User: The target is an SRPBCC family protein from Cellulomonadaceae, possibly just one domain of it, and the binder is a 67-residue minibinder.

Target sequence: MSRHEGTPVAPARTDDAPSRSAHVRRVLPIPATRAWSLLTDVRNHARWVPLTSIDAPPAMVVGDSFTAVSLPQLGRLGLVDTMVLERFDAPHDAPGQAGSPHAPAGVARYVKTGPVLRGWAEVRVRPLGPTHCEVTWVERITLRGVPGLLTDAVSRPLTRAMLHHVLAAVAREIGEPRNDQPSQA

Starting binder: MRERRRRRRRELRRARRVVNRQFREAFRDAESMARDDGIDPERMLRELRRARRFLLRRIDEEERKVR

Computed backbone of the complex, before any changes:
Amino acid sequence: MSRHEGTPVAPARTDDAPSRSAHVRRVLPIPATRAWSLLTDVRNHARWVPLTSIDAPPAMVVGDSFTAVSLPQLGRLGLVDTMVLERFDAPHDAPGQAGSPHAPAGVARYVKTGPVLRGWAEVRVRPLGPTHCEVTWVERITLRGVPGLLTDAVSRPLTRAMLHHVLAAVAREIGEPRNDQPSQA
Amino acid sequence: MRERRRRRRRELRRARRVVNRQFREAFRDAESMARDDGIDPERMLRELRRARRFLLRRIDEEERKVR
Repeated sequence: MSRHEGTPVAPARTDDAPSRSAHVRRVLPIPATRAWSLLTDVRNHARWVPLTSIDAPPAMVVGDSFTAVSLPQLGRLGLVDTMVLERFDAPHDAPGQAGSPHAPAGVARYVKTGPVLRGWAEVRVRPLGPTHCEVTWVERITLRGVPGLLTDAVSRPLTRAMLHHVLAAVAREIGEPRNDQPSQA
Repeated sequence: MRERRRRRRRELRRARRVVNRQFREAFRDAESMARDDGIDPERMLRELRRARRFLLRRIDEEERKVR
């Protein structure tokens, strides 16, 4: 048997290799700064991620944490996912970059620090001109004390299906006209 | 006690419906998902089926606890 079992964590110190993490990408018909605001206000994810509640501050800075509890129906324990914001680099609309496919992406990165759920999540938002952006969401979920190789075969497709669903829900939400005047009861 | 078990059973049924809906969406879009990951669509489908079975098995286990 080769020592290359196909399991080395991506070339030293990167966890976002395609074989290890779930990766979903979607173009949204809104400016990058609007998508950034939607996606990085982590409280919004409660309405996109099914069976999930979120306890988070309204604004986060690097070092802040929040907790998501998913699938509480799977036991009184639920899946508790505590995350710390590690990187928060908002996208920019620099002059002359409108419509440029090379405009740098904004990046928000979260490290999972829960007692069981470990790993990370990263949201990248790249401008595609003044009215569109590309969202890339990469996430890896591992279990504390368990080699990632043993969990990736199940956790990666689970995460991929969830991320796919969430980005579709976001796209449906922004595709419906709101007239910039949310209902006030 | 009986009210707590009834609520728990309803919650598990809801979780099962949500899991099945999410994976139905993923199966429908598996070719585009595979393209984004750079893998074969048949591999994507096998991975999605494995993940769905895993979650449904966990739901089955929880249902047995509330019988």

Where does the binder sit?

Expert: Its two helices lie against a helical stretch of the target, from Ala153 to His165, and reach nearby loops at Pro50, Leu51, Gln73 and Leu74. All structures and changes in binding discussed here come from computation, and none is confirmed by measurement.

User: What does Ile39Glu do in the binder's loop?

Expert: It makes a better predicted binder. Ile39 has no steady hold on the target, whereas Glu39 forms salt bridges with the target's Arg156 and Arg160. Placing a negative charge beside these arginines probably explains the gain. Elsewhere, binder Arg8 gains a hydrogen bond to the backbone of target Leu74. This becomes the best design so far.

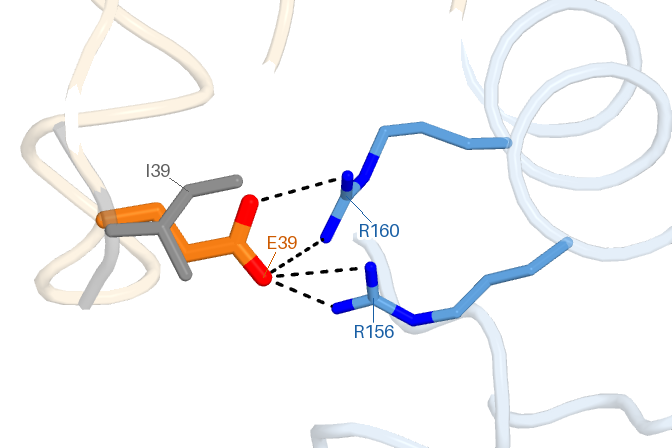
Ile39Glu beside target Arg156 and Arg160, with the old side chain in gray, the new one in orange and target residues in blue. The close-ups each come from a single predicted structure, whose polar contacts are dashed; the text follows the consensus of the predictions, so the two can differ.

User: What about Glu11Gln, in the first helix?

Expert: The predicted effect is negative. Both side chains rest against target Gln73, so that contact does not explain the drop. Losses elsewhere may matter: the binder's Arg8, Arg50 and Glu62 let go of the target's Leu74, Val154 and Leu77, respectively. Glu11 stays.

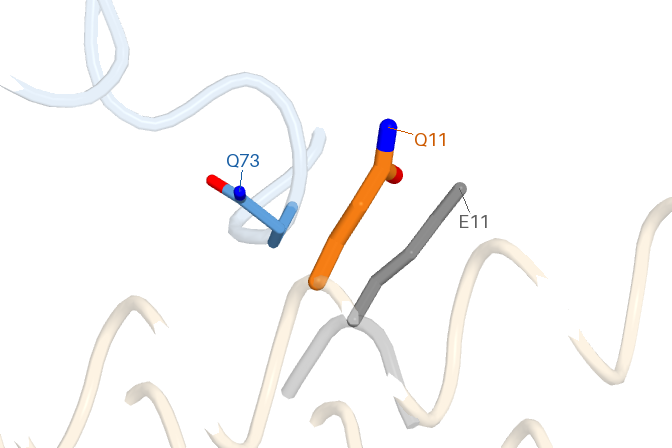
Glu11Gln next to target Gln73.

User: And Asp29Asn, further along that helix?

Expert: This design is expected to be a much weaker binder. Asp29 lies against target His164 and hydrogen-bonds to it, while the Asn29 design cannot be placed reliably. Asparagine is about the same size but neutral, which suggests that the charged carboxylate is what suits this histidine.

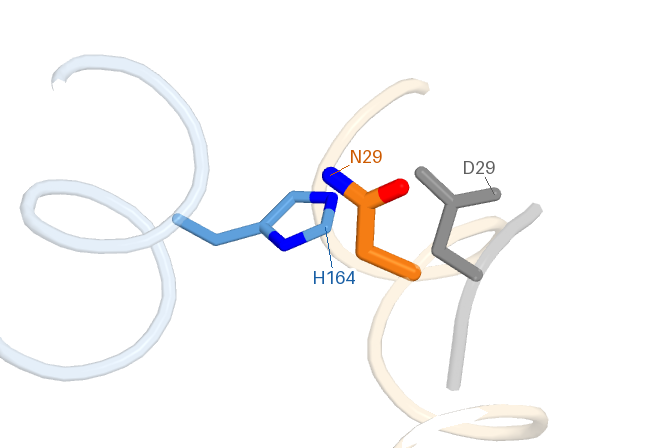
Asp29Asn, laid onto the earlier design's pose, with target His164.

User: How does Val18Phe fare in the first helix?

Expert: It is a far poorer predicted binder. Val18 nestles against Pro50 and Leu51 in a target loop, and with phenylalanine the modelled complex becomes uncertain. Both residues are hydrophobic, so the likely difficulty is fitting a large, rigid ring where a compact side chain sits.

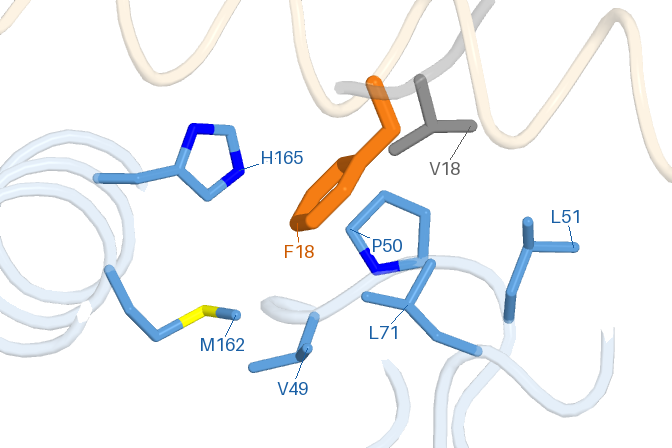
Val18Phe among target residues including Pro50, Leu51, Met162 and His165.

User: What happens with Glu47Gln, in the second helix?

Expert: A weaker binder is expected. Glu47 forms a salt bridge with target Arg156 and touches Pro157. Gln47 keeps the proline contact and adds Ala153, but loses the charge pairing, which is the likely cost. Elsewhere, binder Ile59 meets target Leu74 as binder Arg8 loses its hydrogen bond there. Glu47 is retained.

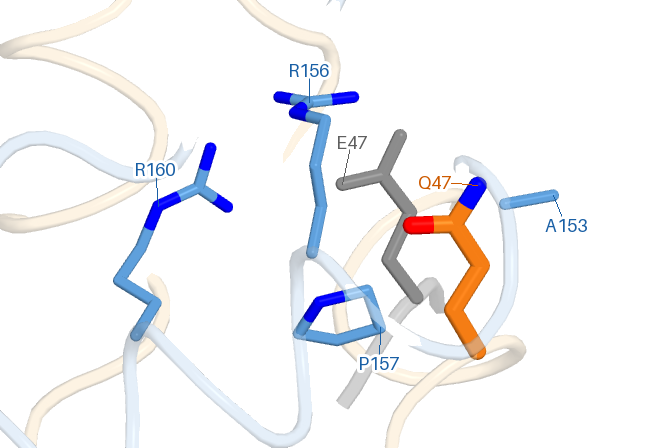
Glu47Gln with target Ala153, Arg156, Pro157 and Arg160.

User: What about Glu39Gln/Leu48Ile, in the loop and second helix?

Expert: Together their predicted effect is strongly negative, and no dependable binding arrangement emerges. Glu39 pairs with target Arg156 and Arg160, while Leu48 only grazes target Pro157 and Ala161. Removing the charge is a plausible cause, but isoleucine's branching near the backbone could also disturb the helix. This design cannot separate the two.

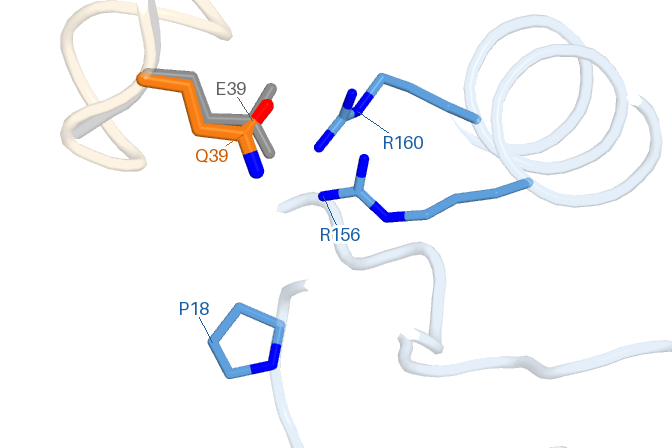
Glu39Gln, laid onto the earlier design's pose, with target Pro18, Arg156 and Arg160.

User: What does Glu25His do in the first helix?

Expert: It gives a much poorer predicted binder. Glu25 hydrogen-bonds to target His165, and with His25 the binder's position is unclear. Histidine can form hydrogen bonds too, but it may lack the reach or negative charge needed here.

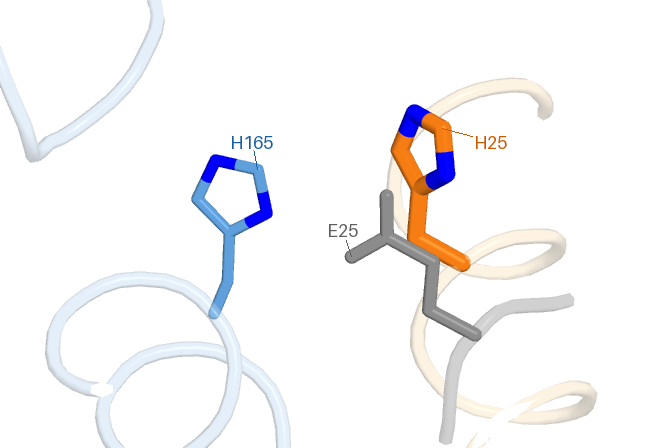
Glu25His beside target His165.

User: And Glu25Lys?

Expert: This too is expected to be a far weaker binder, with no trustworthy model of the complex. Lysine is long, but it is positive and cannot accept a hydrogen bond from target His165 as glutamate can. Both replacements point to a preference for an acidic side chain, and Glu25 remains.

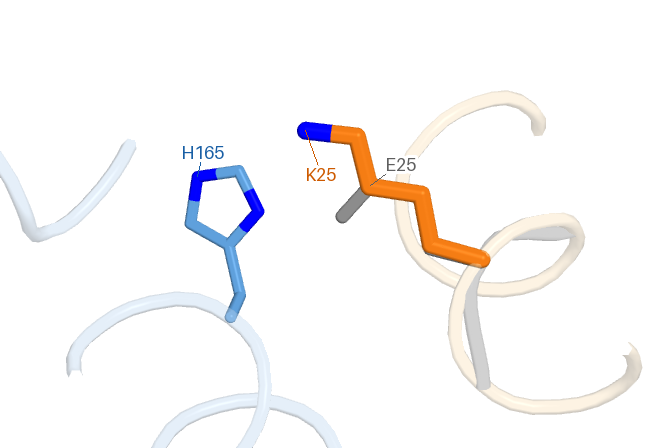
Glu25Lys, laid onto the earlier design's pose, near target His165.

User: How about Arg50Met, in the second helix?

Expert: The predicted effect is positive. Arginine and methionine both lie against target Val154. Methionine plausibly suits this nonpolar neighbour better, and it removes a positive charge from the vicinity of target Arg156. Contacts also shift further away: binder Arg8 and Leu12 move from target Leu74 to Gln73, and binder Glu62 leaves target Leu77. With Glu39 and Met50, this is now the best design so far.

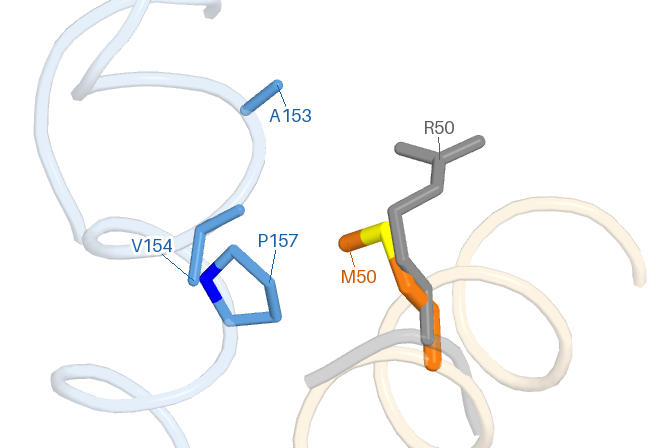
Arg50Met with target Ala153, Val154 and Pro157.

User: What does Met33Gln do in the first helix?

Expert: The result is a far poorer predicted binder. Met33 presses against target His164, whereas the Gln33 design has no well-defined placement. Glutamine has a similar length but a polar tip, so nonpolar contact with the histidine ring seems to matter.

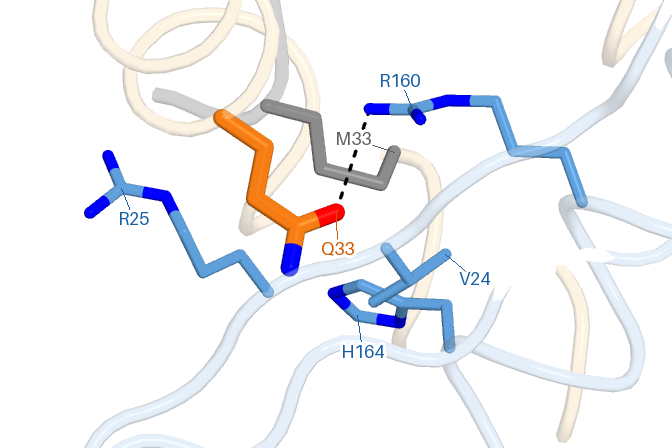
Met33Gln among target Val24, Arg25, Arg160 and His164.

User: And Met33Val?

Expert: Its predicted effect is also strongly negative, leaving the complex uncertain. Valine is nonpolar, but it may be too short to replace methionine against target His164, and it is less comfortable in a helix. Taken with glutamine, this suggests that the position needs both length and hydrophobicity.

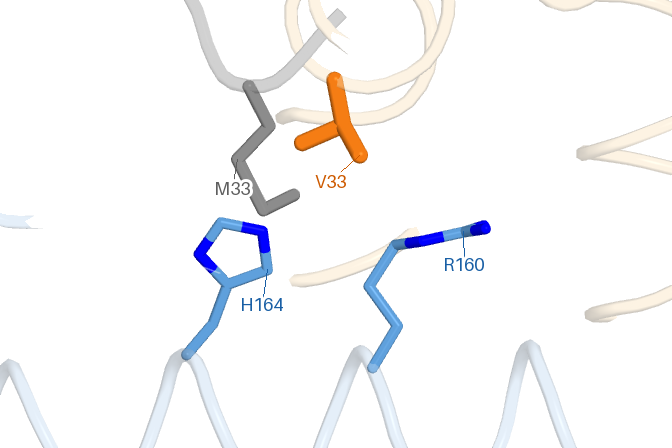
Met33Val beside target Arg160 and His164.

User: What about Leu48Ala, in the second helix?

Expert: Expect a much weaker binder. In the best design so far, Leu48 sits against target Pro157, and with alanine no reliable fit is found. Trimming the side chain may leave a gap at the interface or loosen the packing between the binder's helices. Leu48 stays.

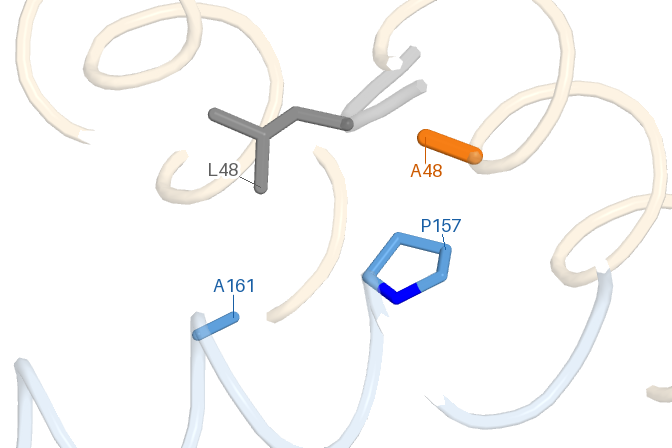
Leu48Ala near target Pro157 and Ala161.

User: How does Ala26Met fare in the first helix?

Expert: It is a much poorer predicted binder. Ala26 meets target Ala161, while the Met26 design cannot be positioned with confidence. Two alanines in contact imply that the helices come very close, probably leaving no room for methionine.

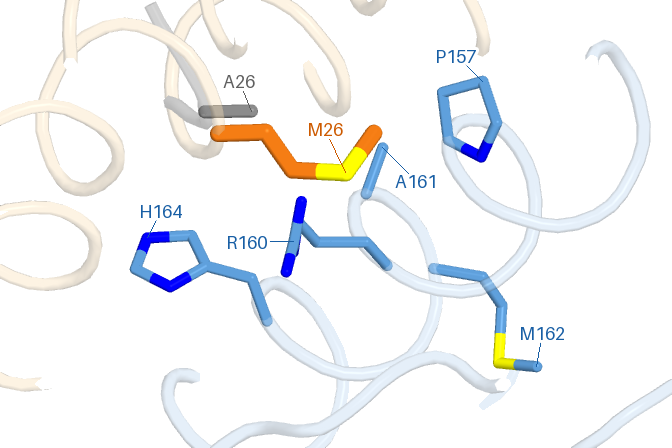
Ala26Met, laid onto the earlier design's pose, with target Pro157, Arg160, Ala161, Met162 and His164.

User: What happens with Phe54Gln, in the second helix?

Expert: The predicted effect is large and negative. Phe54 covers the target's Val154 and Leu158, and with glutamine the way the binder sits is unresolved. A smaller, polar amide is probably a poor substitute for an aromatic ring on this hydrophobic patch.

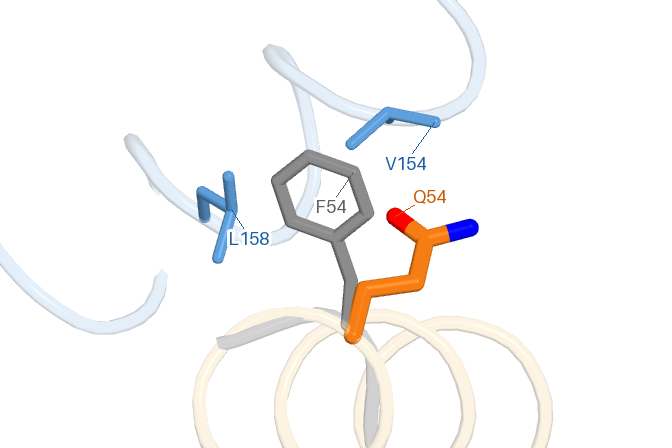
Phe54Gln, laid onto the earlier design's pose, with target Val154 and Leu158.

User: And Met33Val/Glu47Val, one swap in each helix?

Expert: The pair is expected to be a far weaker binder and yields no convincing complex. It replaces the methionine on target His164 and the glutamate that pairs with target Arg156 and touches Pro157. Met33Val alone already has a strongly negative predicted effect, so this says little about valine at position 47.

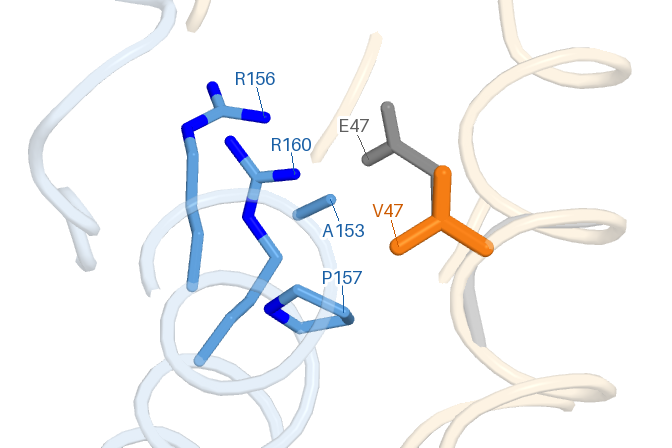
Glu47Val, laid onto the earlier design's pose, with target Ala153, Arg156, Pro157 and Arg160.

User: What about Leu55Arg/Arg58Thr, both in the second helix?

Expert: This design is expected to be a stronger binder. Arg55 keeps the contact that leucine makes with target Leu158, presumably through its hydrocarbon stem. Arg58 leans on target Leu74, but Thr58 has no lasting contact, and binder Arg8 and Leu12 also release target Gln73. These contacts do not explain the gain, and neither swap can be credited alone. Both join Glu39 and Met50 in the best design so far.

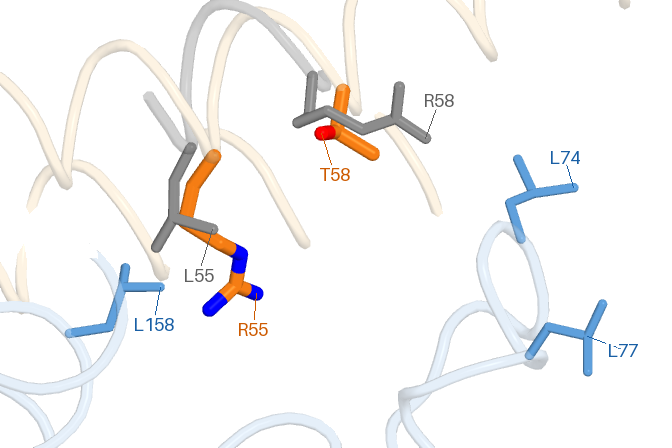
Leu55Arg/Arg58Thr with target Leu74, Leu77 and Leu158.

User: What does Met33Val do in this background?

Expert: Again it makes a far poorer predicted binder. Here Met33 lies against both Arg160 and His164 of the target, and with valine the placement is once more unreliable. The changes in the second helix do not appear to reduce the need for a long nonpolar side chain.

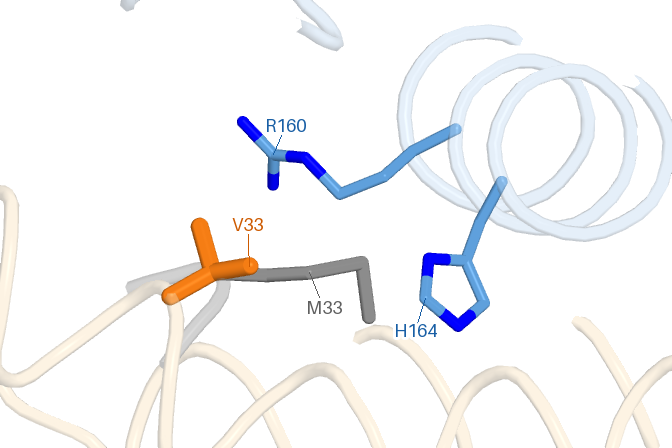
Met33Val, laid onto the earlier design's pose, with target Arg160 and His164.

User: How about Arg9Leu/Glu47Val, in the first and second helices?

Expert: Their predicted effect is strongly negative, and the modelled arrangement is doubtful. Arg9 makes no consistent contact with the target, whereas Glu47 pairs with target Arg156 and rests on Pro157. Losing that salt bridge is the likelier cause, in line with Glu47Gln, though Arg9Leu may contribute.

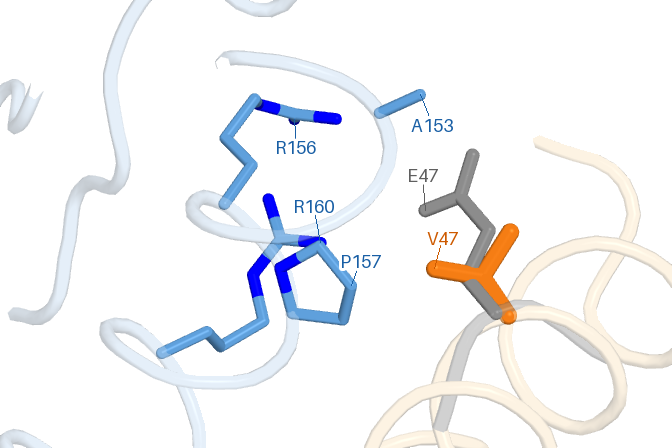
Glu47Val, laid onto the earlier design's pose, beside target Ala153, Arg156, Pro157 and Arg160.

User: Which design is best overall?

Expert: The one carrying Ile39Glu/Arg50Met/Leu55Arg/Arg58Thr. It is a far better predicted binder than the starting design, and its interface is modelled with confidence.

Final binder: MRERRRRRRRELRRARRVVNRQFREAFRDAESMARDDGEDPERMLRELRMARRFRLRTIDEEERKVR

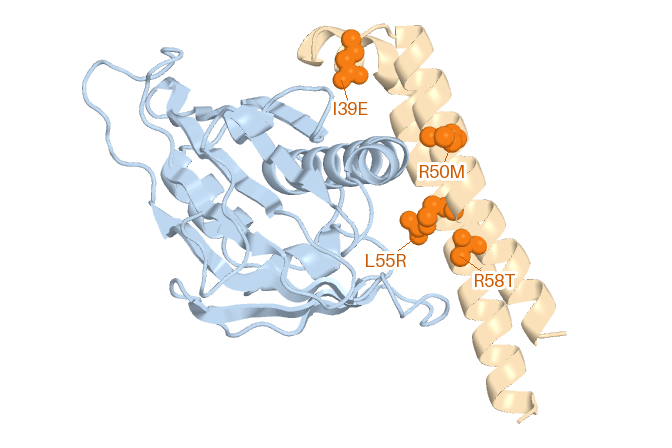
The whole final complex, with the target in pale blue, the binder in pale orange and side chains that differ from the start as orange spheres.

User: What does this target want from a binder?

Expert: The predictions favor acidic side chains facing the target's arginines and histidines. Binder Glu39 pairs with Arg156 and Arg160, and Glu47 with Arg156. Binder Asp29 and Glu25 hydrogen-bond to target His164 and His165, respectively. Binder Asp37 also pairs with target Arg25 and Arg160, though no swap tests it.

They also favor nonpolar side chains sized to their neighbours. On the binder, that means a compact Val18 against Pro50 and Leu51, a tiny Ala26 against Ala161, and a long Met33 along Arg160 and His164. The target's hydrophobic run of Val154, Pro157 and Leu158 is served by binder Leu48, Met50 and the aromatic Phe54. Arg55 and Thr58 are favored as a pair, for unclear reasons.

The predictions argue against removing the negative charges at binder positions 25, 29, 39 and 47, adding bulk at 18 or 26, shortening 33 or 48, and putting a polar amide at 33 or 54.